# Tuning a nanobody against EngB

The starting design is a 120-residue nanobody that rests its CDR2 and CDR3 loops, along with one CDR1 residue, on a mostly helical surface. That surface belongs to the target, the probable GTP-binding protein EngB from Lactobacillus delbrueckii subsp. bulgaricus.

Target sequence: MIINQSEFSVSAVKASQYPEGGLDEIALAGRSNVGKSSFINTLLQRKNLARTSSSPGKTQTLNFYRVDSDQADFYLVDVPGYGYAKVSKKQREEFGEMIQDYLETRAYLKGLILMIDGRHEPTVDDIAMYDYAQYLNLPILLVATKMDKIKKNAFNKTEAAFRKHLNLNKDNVTFLPFSSVTKLNVDQVKDWIQARLYEE

Starting binder: EVQLVESGGRLVRTGGSLRLSCAASGLTSSTFAESWFRQAPGKEREVVADILIISGYTWHADFVKGRFTISRDNAKNTVYLQMNSLKPEDTAVYYCARATGLFPSNPDHWGQGTQVTVSS

Predicted complex (target, then binder):
């Protein structure tokens, strides 16, 4: 897959705001500060297309990035980072509902990339997101981020911790170590996305 | 519309056991996680255990590992905390909490709490 063009398209908090036109969608989720913006920019070969935003009190939205490639055009859907401690009860409820509504009802959603910081064991929120995606039978790419900050001889320990907490012995999940610094497995991420866009 | 009612807190001796219950009413299919928190006098509220309703996955804080066990009876819509080998440091008000959103670290409903007191 060769990325020809990418651009921000629209922010949405509810289905009436989702893009029209029927392009396939790949969702991207993870805790705040997992490196999701760096992942998007590295994947799409851009410097500032996706911005790291952690401003408390700002409305959290689904952000749709249109990606035009030599294989297919699609949306990369940036799900807001979870695990934010400094938000109101109402904001947390609205955030959860927005994510659940998208994942449950969006027919164009073809898979989920779930990003977990490879320096740490999965959090209970990471496990909750994974369990929910498995409940919905979504194809899952599990990405261990920031692997440039871990010695190569510790990679197996990281994968073992992920397998222990997430039960990765399922047909719909693929595990990849990743680094936006070294570009580790960027091509394998693109291959996984391409395989989702060709599925029925 | 969601009501959480804890029960079972009482005075127990060091080394004793106690089971807390939390009955929930008004729950819908949108509940994803339930938790036990505690707050000791002069301390901040801290998470004790979580249970994910879809998978049954459980998590326990290190300070209770091997002593406390969270569980759920889906038919009764009730979550439990089995507390064994109790210590004076476990003295606290225990709260059940639930996340109607996806993420257990962000509970949106809380019970009134039940007092557990562990005597020397």
């Amino acid at each position: 897959m060769i990325i020809n063009q990418s651009e921000f398209s629209v922010s949405a908090v509810k289905a009436s705001q989702y893009p029209e036109g029927g392009l396939d969608e790949i969702a991207l989720a993870g805790r705040s500060n997992v490196g999701k913006s760096s992942f998007i920019n590295t994947l799409l070969q851009r410097k500032n297309l996706a911005r790291t935003s952690s401003s408390p009190g700002k409305t959290q939205t689904l952000n749709f990035y249109r990606v035009d490639s030599d294989q297919a055009d699609f949306y990369l859907v940036d799900v807001p980072g979870y695990g934010y401690a400094k938000v109101s009860k109402k904001q947390r409820e609205e955030f959860g509902e927005m994510i659940q509504d998208y994942l449950e009802t969006r027919a164009y959603l073809k898979g989920l990339i779930l990003m977990i910081d490879g320096r740490h064991e999965p959090t209970v929120d990471d496990i909750a997101m994974y369990d929910y995606a498995q409940y919905l039978n979504l194809p899952i790419l599990l990405v261990a981020t920031k692997m440039d900050k871990i010695k190569k001889n510790a990679f197996n320990k990281t994968e073992a911790a992920f397998r222990k907490h997430l039960n990765l012995n399922k047909d719909n999940v693929t595990f990849l170590p990743f680094s936006s610094v070294t570009k580790l497995n960027v091509d394998q991420v693109k291959d996984w996305i391409q395989a989702r866009l060709y599925e029925e | 519309e969601v009501q959480l009612v804890e029960s079972g807190g009482r005075l127990v001796r060091t080394g004793g056991s106690l089971r807390l219950s939390c009955a929930a009413s008004g729950l819908t299919s949108s509940t994803f996680a339930e938790s036990w928190f505690r707050q000791a006098p002069g301390k901040e509220r801290e998470v004790v255990a979580d249970i994910l309703i879809i998978s049954g996955y459980t998590w326990h804080a290190d300070f209770v590992k091997g002593r406390f066990t969270i569980s759920r009876d889906n038919a009764k819509n009730t979550v439990y905390l089995q507390m064994n080998s109790l210590k004076p440091e476990d003295t606290a008000v225990y709260y059940c909490a639930r996340a109607t959103g996806l993420f257990p670290s962000n509970p949106d409903h809380w019970g009134q709490g039940t007092q557990v007191t562990v005597s020397s």

Numbering is sequential along each chain and follows no antibody scheme. CDR2 lies along the target helix carrying V124 to Y135, while CDR3 spans from there to target R92, F95 and I99. All structures and effects here come from computer prediction, with nothing measured. Each variant changes binder residues in the baseline, the best design so far.

## F32→M / L102→I / N106→F

Problem: Binder F32 touches target Q100 and Y132, L102 meets target M129 and Y132, and N106 rests on target R92. What do three nonpolar replacements do?

Solution: Predicted affinity is about the same, so the start remains the baseline. M32 trades target Q100 for Y135, I102 adds target I99 and Q100, and F106 stays on target R92. Gains and losses may cancel.

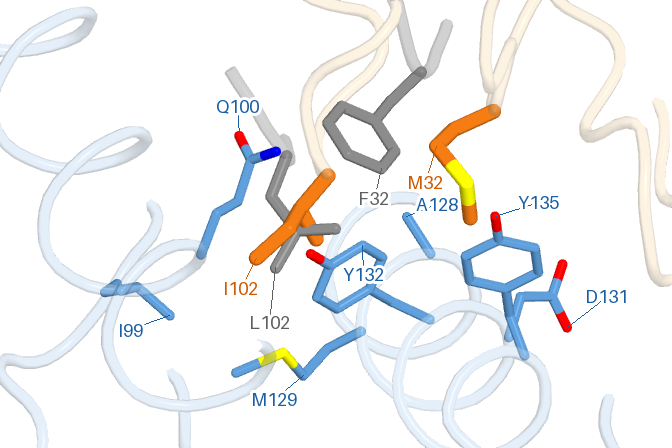
L102→I and F32→M, with old side chains gray, new ones orange, and target residues including Q100, Y132 and Y135 blue. In every panel, a dashed line is a polar contact in that particular model; the text goes by what most predictions agree on, which may be fewer bonds.

## N106→Y

Problem: Binder N106 touches only target R92. How does a tyrosine fare there?

Solution: It is predicted to improve binding and joins the baseline. Y106 keeps target R92 and hydrogen-bonds to the backbone of target G83 and Y84. The ring probably supplies both packing surface and the reach to place a hydroxyl at this loop.

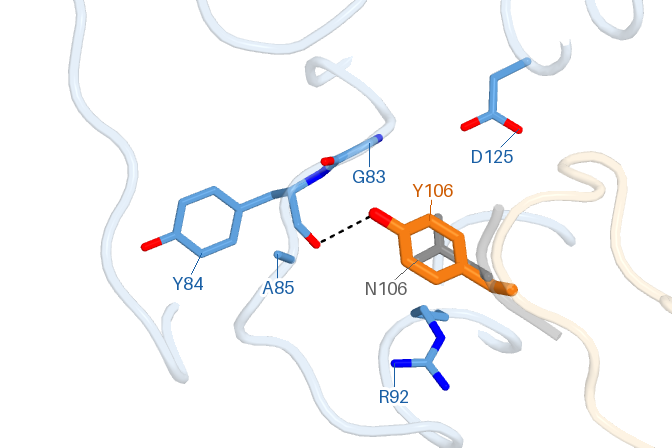
N106→Y beside target G83, Y84 and R92.

## D50→F / S55→K / S105→Y

Problem: Binder D50 grazes target V124, while S55 and S105 hydrogen-bond to target D131 and D125, respectively. What if all three grow?

Solution: Predicted affinity is far lower, and the baseline stays. The binder cannot be placed reliably. Losing two small hydrogen-bond donors that face aspartates is a plausible cause, but no change is isolated.

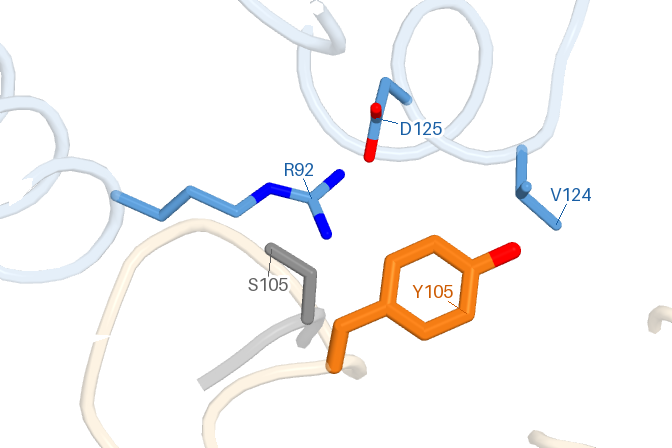
S105→Y near target R92, V124 and D125, with the old binder laid onto the new pose.

## I54→L

Problem: Binder I54 lies against target D131, Y132 and Y135. Does moving its side-chain branch matter?

Solution: The variant ties in silico and is not kept. L54 touches the same residues, suggesting that this partly aromatic patch accepts either aliphatic shape.

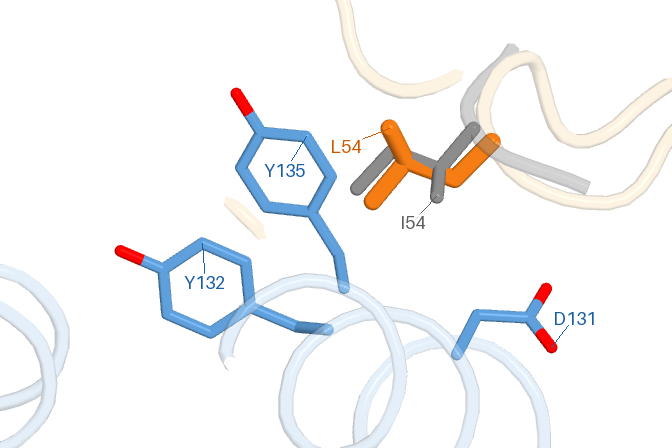
I54→L against target D131, Y132 and Y135.

## L52→R / F103→R / S105→K

Problem: Binder L52 covers target V124, I127 and A128, and F103 sits among target Y82, F95, I99, D125 and M129. S105 bonds to that same aspartate. Do positive charges suit these sites?

Solution: Together they are expected to hurt greatly and are dropped. No dependable pose emerges. Placing charges in largely nonpolar surroundings probably costs more than attraction to the aspartate repays.

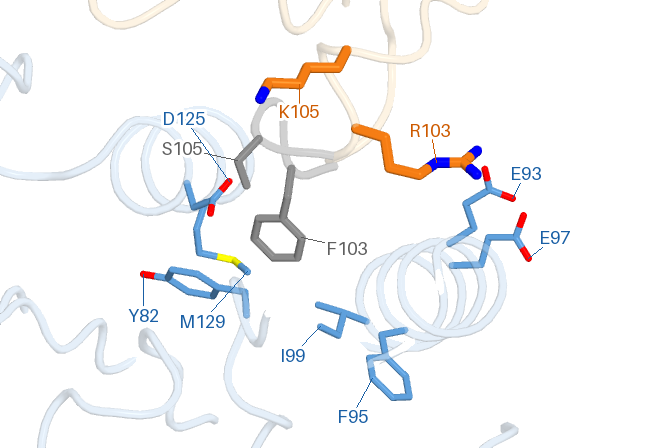
F103→R and S105→K with target Y82, F95, D125 and M129.

## I54→R / P104→K / D108→Y

Problem: Binder I54 touches target D131, Y132 and Y135, and P104 fits against target V124, D125 and A128. D108 has a backbone hydrogen bond with target K89 but lies near the like-charged target E93. What follows from changing all three?

Solution: The variant underperforms badly in silico, leaving the baseline in place. Its geometry is uncertain, though a long, charged lysine may fit poorly where compact proline sits.

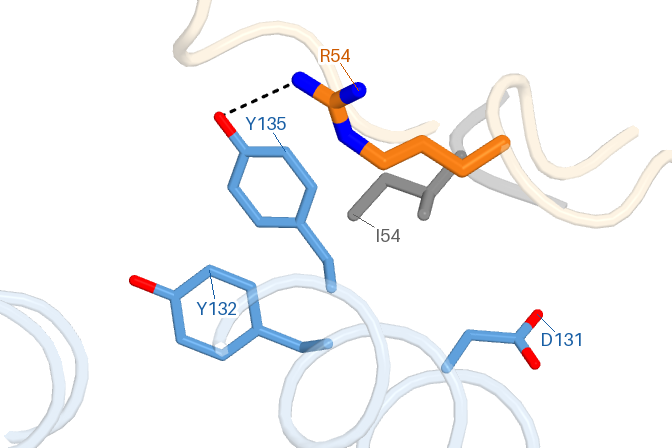
I54→R with target D131, Y132 and Y135.

## D108→R

Problem: Binder D108 neighbours both target K89 and E93. What does reversing its charge do?

Solution: Predicted binding hardly moves, so D108 stays. R108 makes no lasting target contact. Relief from repulsion may offset the lost backbone bond, or the position may simply matter little.

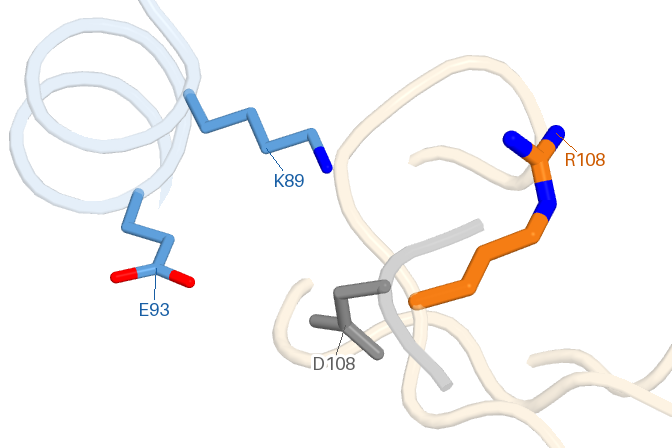
D108→R near target K89 and E93.

## Y106→F

Problem: Binder Y106 touches target R92 and bonds to the backbone of target G83 and Y84. What happens without its hydroxyl?

Solution: Predicted affinity is lower, and tyrosine is retained. F106 touches the same residues but cannot make those bonds, and binder Y57 loses target H165. Either loss could matter in this baseline.

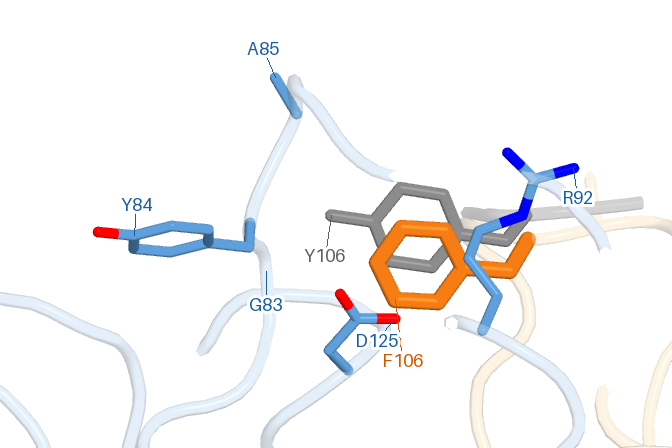
Y106→F beside target G83, Y84 and R92.

## S55→K / G101→Y / P104→W

Problem: Binder S55 bonds to target D131, G101 brushes target Q100, and P104 meets target V124, D125 and A128. How does the interface respond to added bulk?

Solution: The changes are predicted to impair binding severely, and none is kept. Crowding at the target helices is a reasonable guess, but the modelled placement is too uncertain to confirm it.

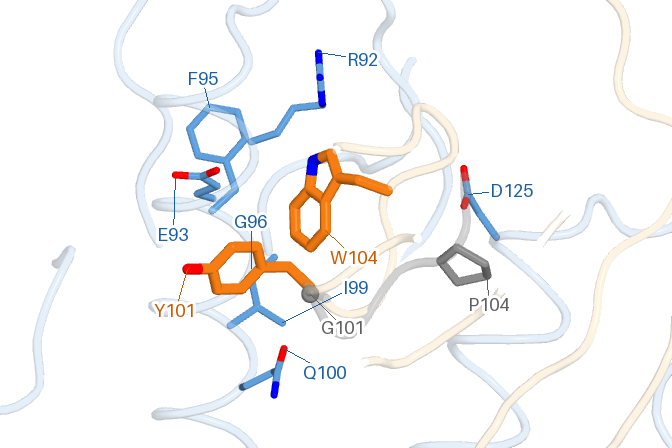
P104→W and G101→Y near target F95, Q100 and D125, with the old binder laid onto the new pose.

## S105→N

Problem: Binder S105 holds target D125 through backbone and side-chain hydrogen bonds. Can another polar residue do the job?

Solution: This single change is expected to hurt greatly, so serine stays. N105 has no stable contact with the target. Serine's short hydroxyl side chain probably lets both bonds form together, a geometry the longer amide misses.

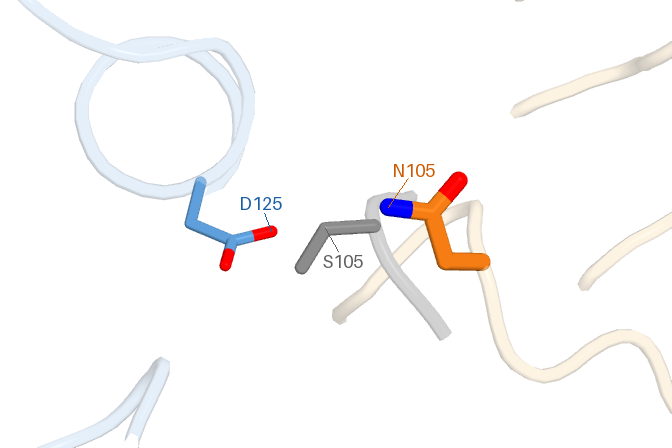
S105→N with target D125.

## Y106→D

Problem: Binder Y106 bonds to the target loop at G83 and Y84 and leans on target R92. What about offering that arginine a negative charge?

Solution: The variant underperforms in silico and is set aside. D106 forms a salt bridge with target R92 but loses the loop. An exposed charge pair apparently does not replace the ring's reach and packing.

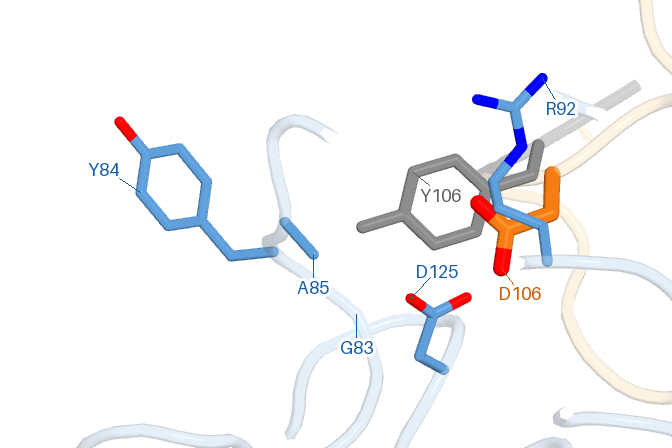
Y106→D with target G83, Y84 and R92.

## S30→R / I54→L / L102→I

Problem: Binder S30 has no regular partner, I54 touches target D131, Y132 and Y135, and L102 meets target Q100, M129 and Y132. What do an arginine and two isomer swaps bring?

Solution: Predicted affinity is higher, and all three enter the baseline. R30 forms a salt bridge with target E104, L54 keeps the same partners, and I102 retains target Q100 and Y132. The added charge pair is a plausible contributor, though it is never tested alone.

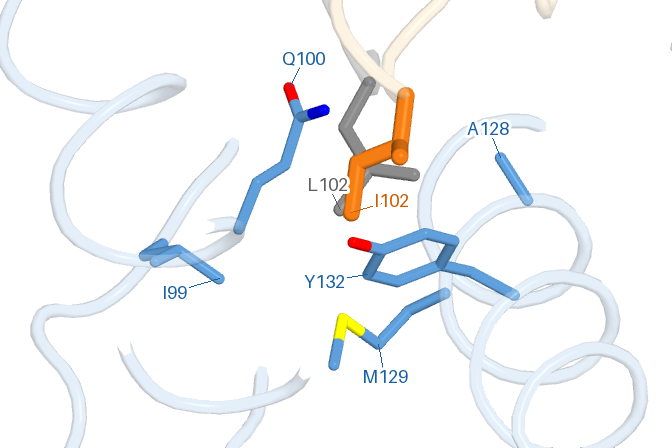
L102→I among target Q100, M129 and Y132.

## L54→W / P104→L / Y106→W

Problem: Binder L54 meets target D131, Y132 and Y135, P104 touches target V124 and D125, and Y106 links target G83 and Y84 with R92 and F95. How do larger hydrophobic side chains fare?

Solution: They underperform by a wide margin in silico and are discarded. W54 and L104 stay in contact, but W106 only skims target R92, and binder L52 loses target V124 and A128. The extra bulk may spoil the overall fit.

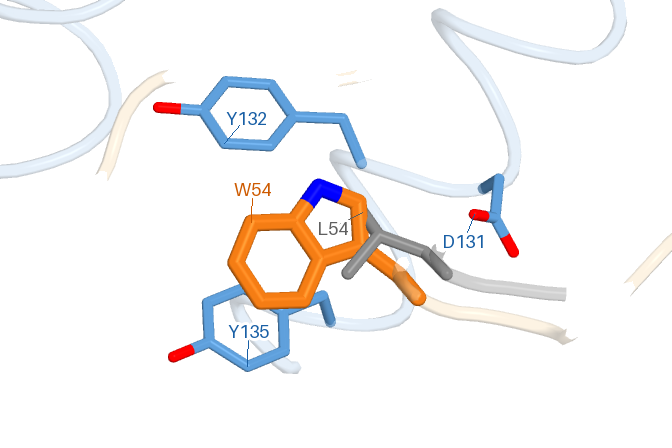
L54→W against target D131, Y132 and Y135.

## S29→G / A33→S / E34→D

Problem: None of these binder CDR1 residues contacts the target consistently. Does changing them make a difference?

Solution: The trio is expected to help and is carried into the baseline. The new residues also lack steady target partners, so contacts do not explain the gain. An effect on loop shape is possible.

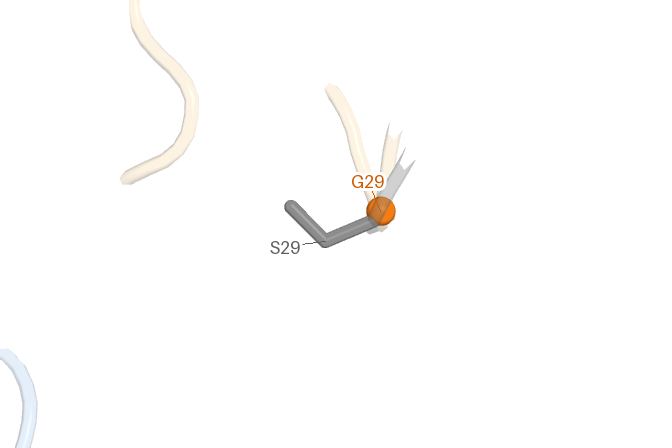
S29→G, with no target residue close enough to draw.

## L54→Y / W59→D / P104→D

Problem: Binder L54 rests on target D131, Y132 and Y135, W59 on target V124, and P104 on target V124, D125 and A128. What comes of a tyrosine and two acids?

Solution: Predicted affinity falls sharply, so the baseline holds. The binder shifts: Y54 bonds to target K170, D59 has no partner, and D104 lands near the like-charged target E93. Acids probably suit neither the nonpolar target V124 nor its acidic neighbour.

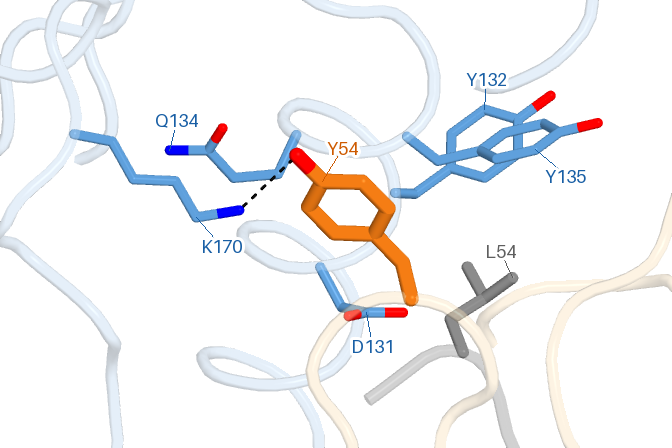
L54→Y with target D131, Q134, Y135 and K170.

## L54→I

Problem: Binder L54 touches target D131, Y132 and Y135. Does returning to isoleucine matter in the present baseline?

Solution: Binding is predicted to be much the same, and leucine stays. I54 keeps those partners, again suggesting that the isomers are interchangeable here.

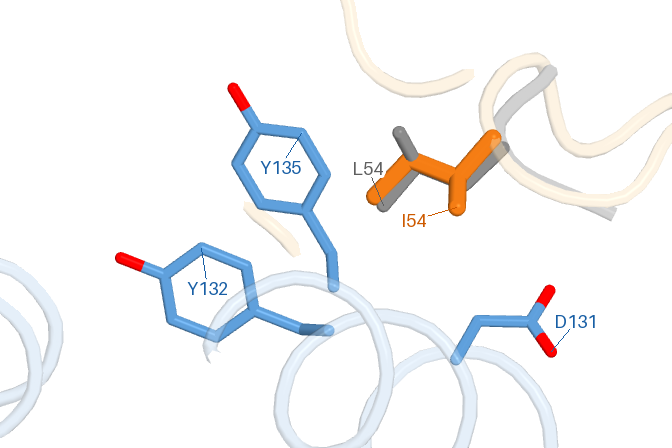
L54→I against target D131, Y132 and Y135.

## Y106→F

Problem: Binder Y106 bonds to the backbone of target G83 and Y84 and now lies against target F95 as well as R92. What does removing the hydroxyl do in this setting?

Solution: The variant is level with the baseline in silico, so Y106 remains. F106 touches target G83, R92 and F95, while binder W59 gains target P122, T123 and I127. This packing may offset the missing bonds, which would explain why the same change costs more in the earlier baseline.

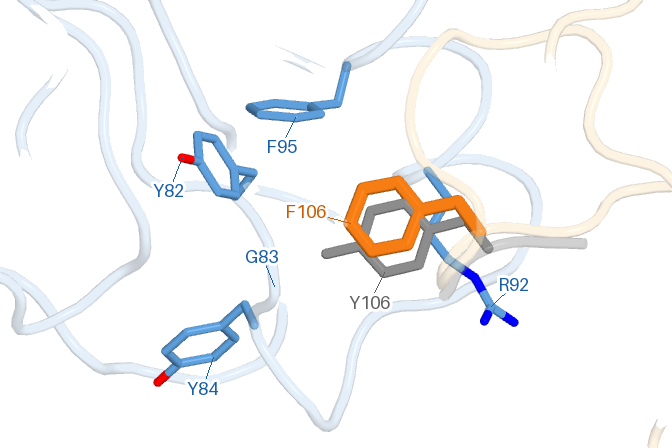
Y106→F among target G83, Y84, R92 and F95.

## I53→L / L54→I / Y106→G

Problem: Binder I53 has no steady partner, L54 meets target D131, Y132 and Y135, and Y106 engages target G83, Y84, R92 and F95. What do two isomer swaps and a glycine yield?

Solution: They are predicted to impair binding heavily and are not adopted. The pose is unreliable. Since L54→I alone is neutral, losing the ring is the likeliest cause, though I53→L may contribute.

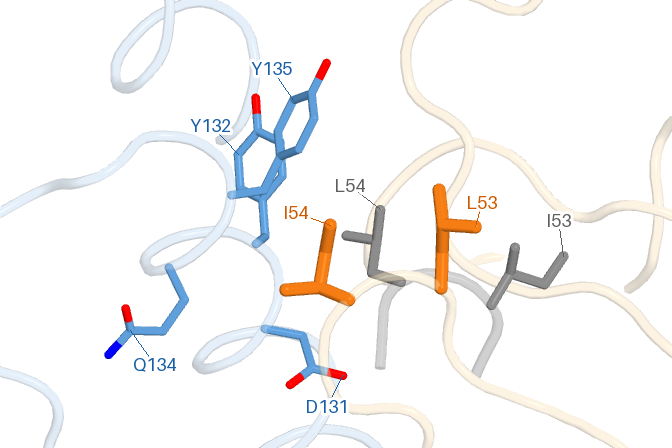
L54→I and I53→L near target D131, Y132 and Y135.

## R30→Y / Y106→E / P107→W

Problem: Binder R30 pairs with target E104, Y106 spans from target G83 and Y84 to R92 and F95, and P107 lightly meets target R92. What if rings and charges are redistributed?

Solution: Predicted affinity is much lower, and the baseline stands. In a shifted pose, Y30 lies on target Y132 and Y135, E106 pairs with target K89 close to the like-charged E93, and W107 finds no stable partner. The new contacts apparently cannot replace those given up.

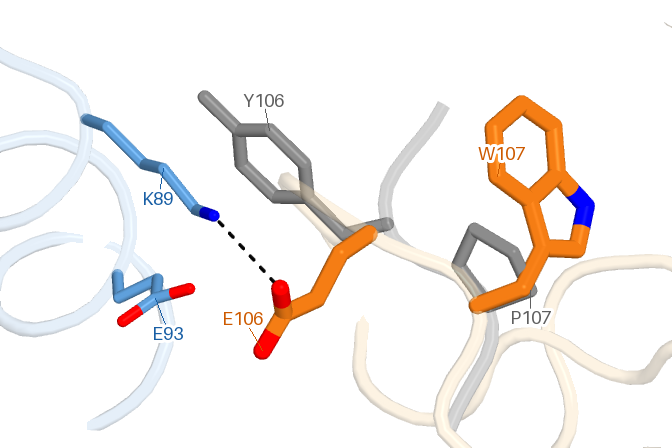
Y106→E and P107→W near target K89 and E93, with the old binder laid onto the new pose.

## What this target wants from a binder

The best design carries S29→G / S30→R / A33→S / E34→D / I54→L / L102→I / N106→Y. It far outperforms the start in silico, with a confidently modelled interface.

Final binder: EVQLVESGGRLVRTGGSLRLSCAASGLTGRTFSDSWFRQAPGKEREVVADILILSGYTWHADFVKGRFTISRDNAKNTVYLQMNSLKPEDTAVYYCARATGIFPSYPDHWGQGTQVTVSS

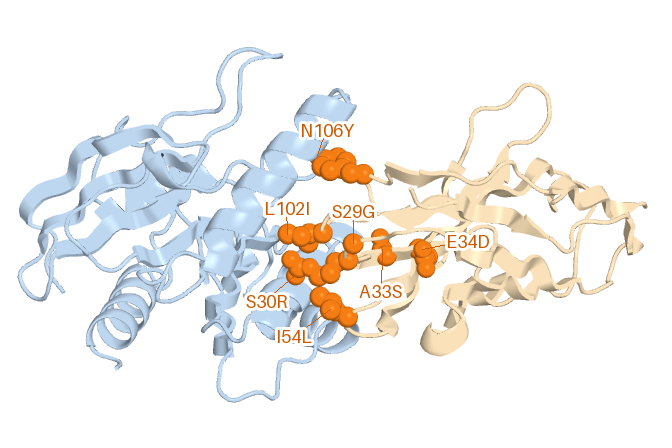
The final complex, with the target pale blue, the binder pale orange, and side chains that differ from the start as orange spheres.

In CDR3, the predictions favor a small hydrogen-bonding serine at binder position 105, facing target D125, and an aromatic ring at 106, between target G83 and R92. Tyrosine is the safer ring, since phenylalanine matches it in only one of two baselines. Binder F103 and P104 supply close nonpolar packing, as does L52 in CDR2, although the evidence for these three comes from combined changes.

Around this core, the favored design has leucine at binder position 54, where isoleucine does equally well, a serine at 55 for target D131, an aliphatic residue at 102, and an arginine at 30 for target E104. The CDR1 changes at 29, 33 and 34 are favored only as a group. The predictions argue against sets of changes that bring charge or bulk to the target surface from V124 to M129, against lengthening binder S105, and against giving up the ring at binder position 106.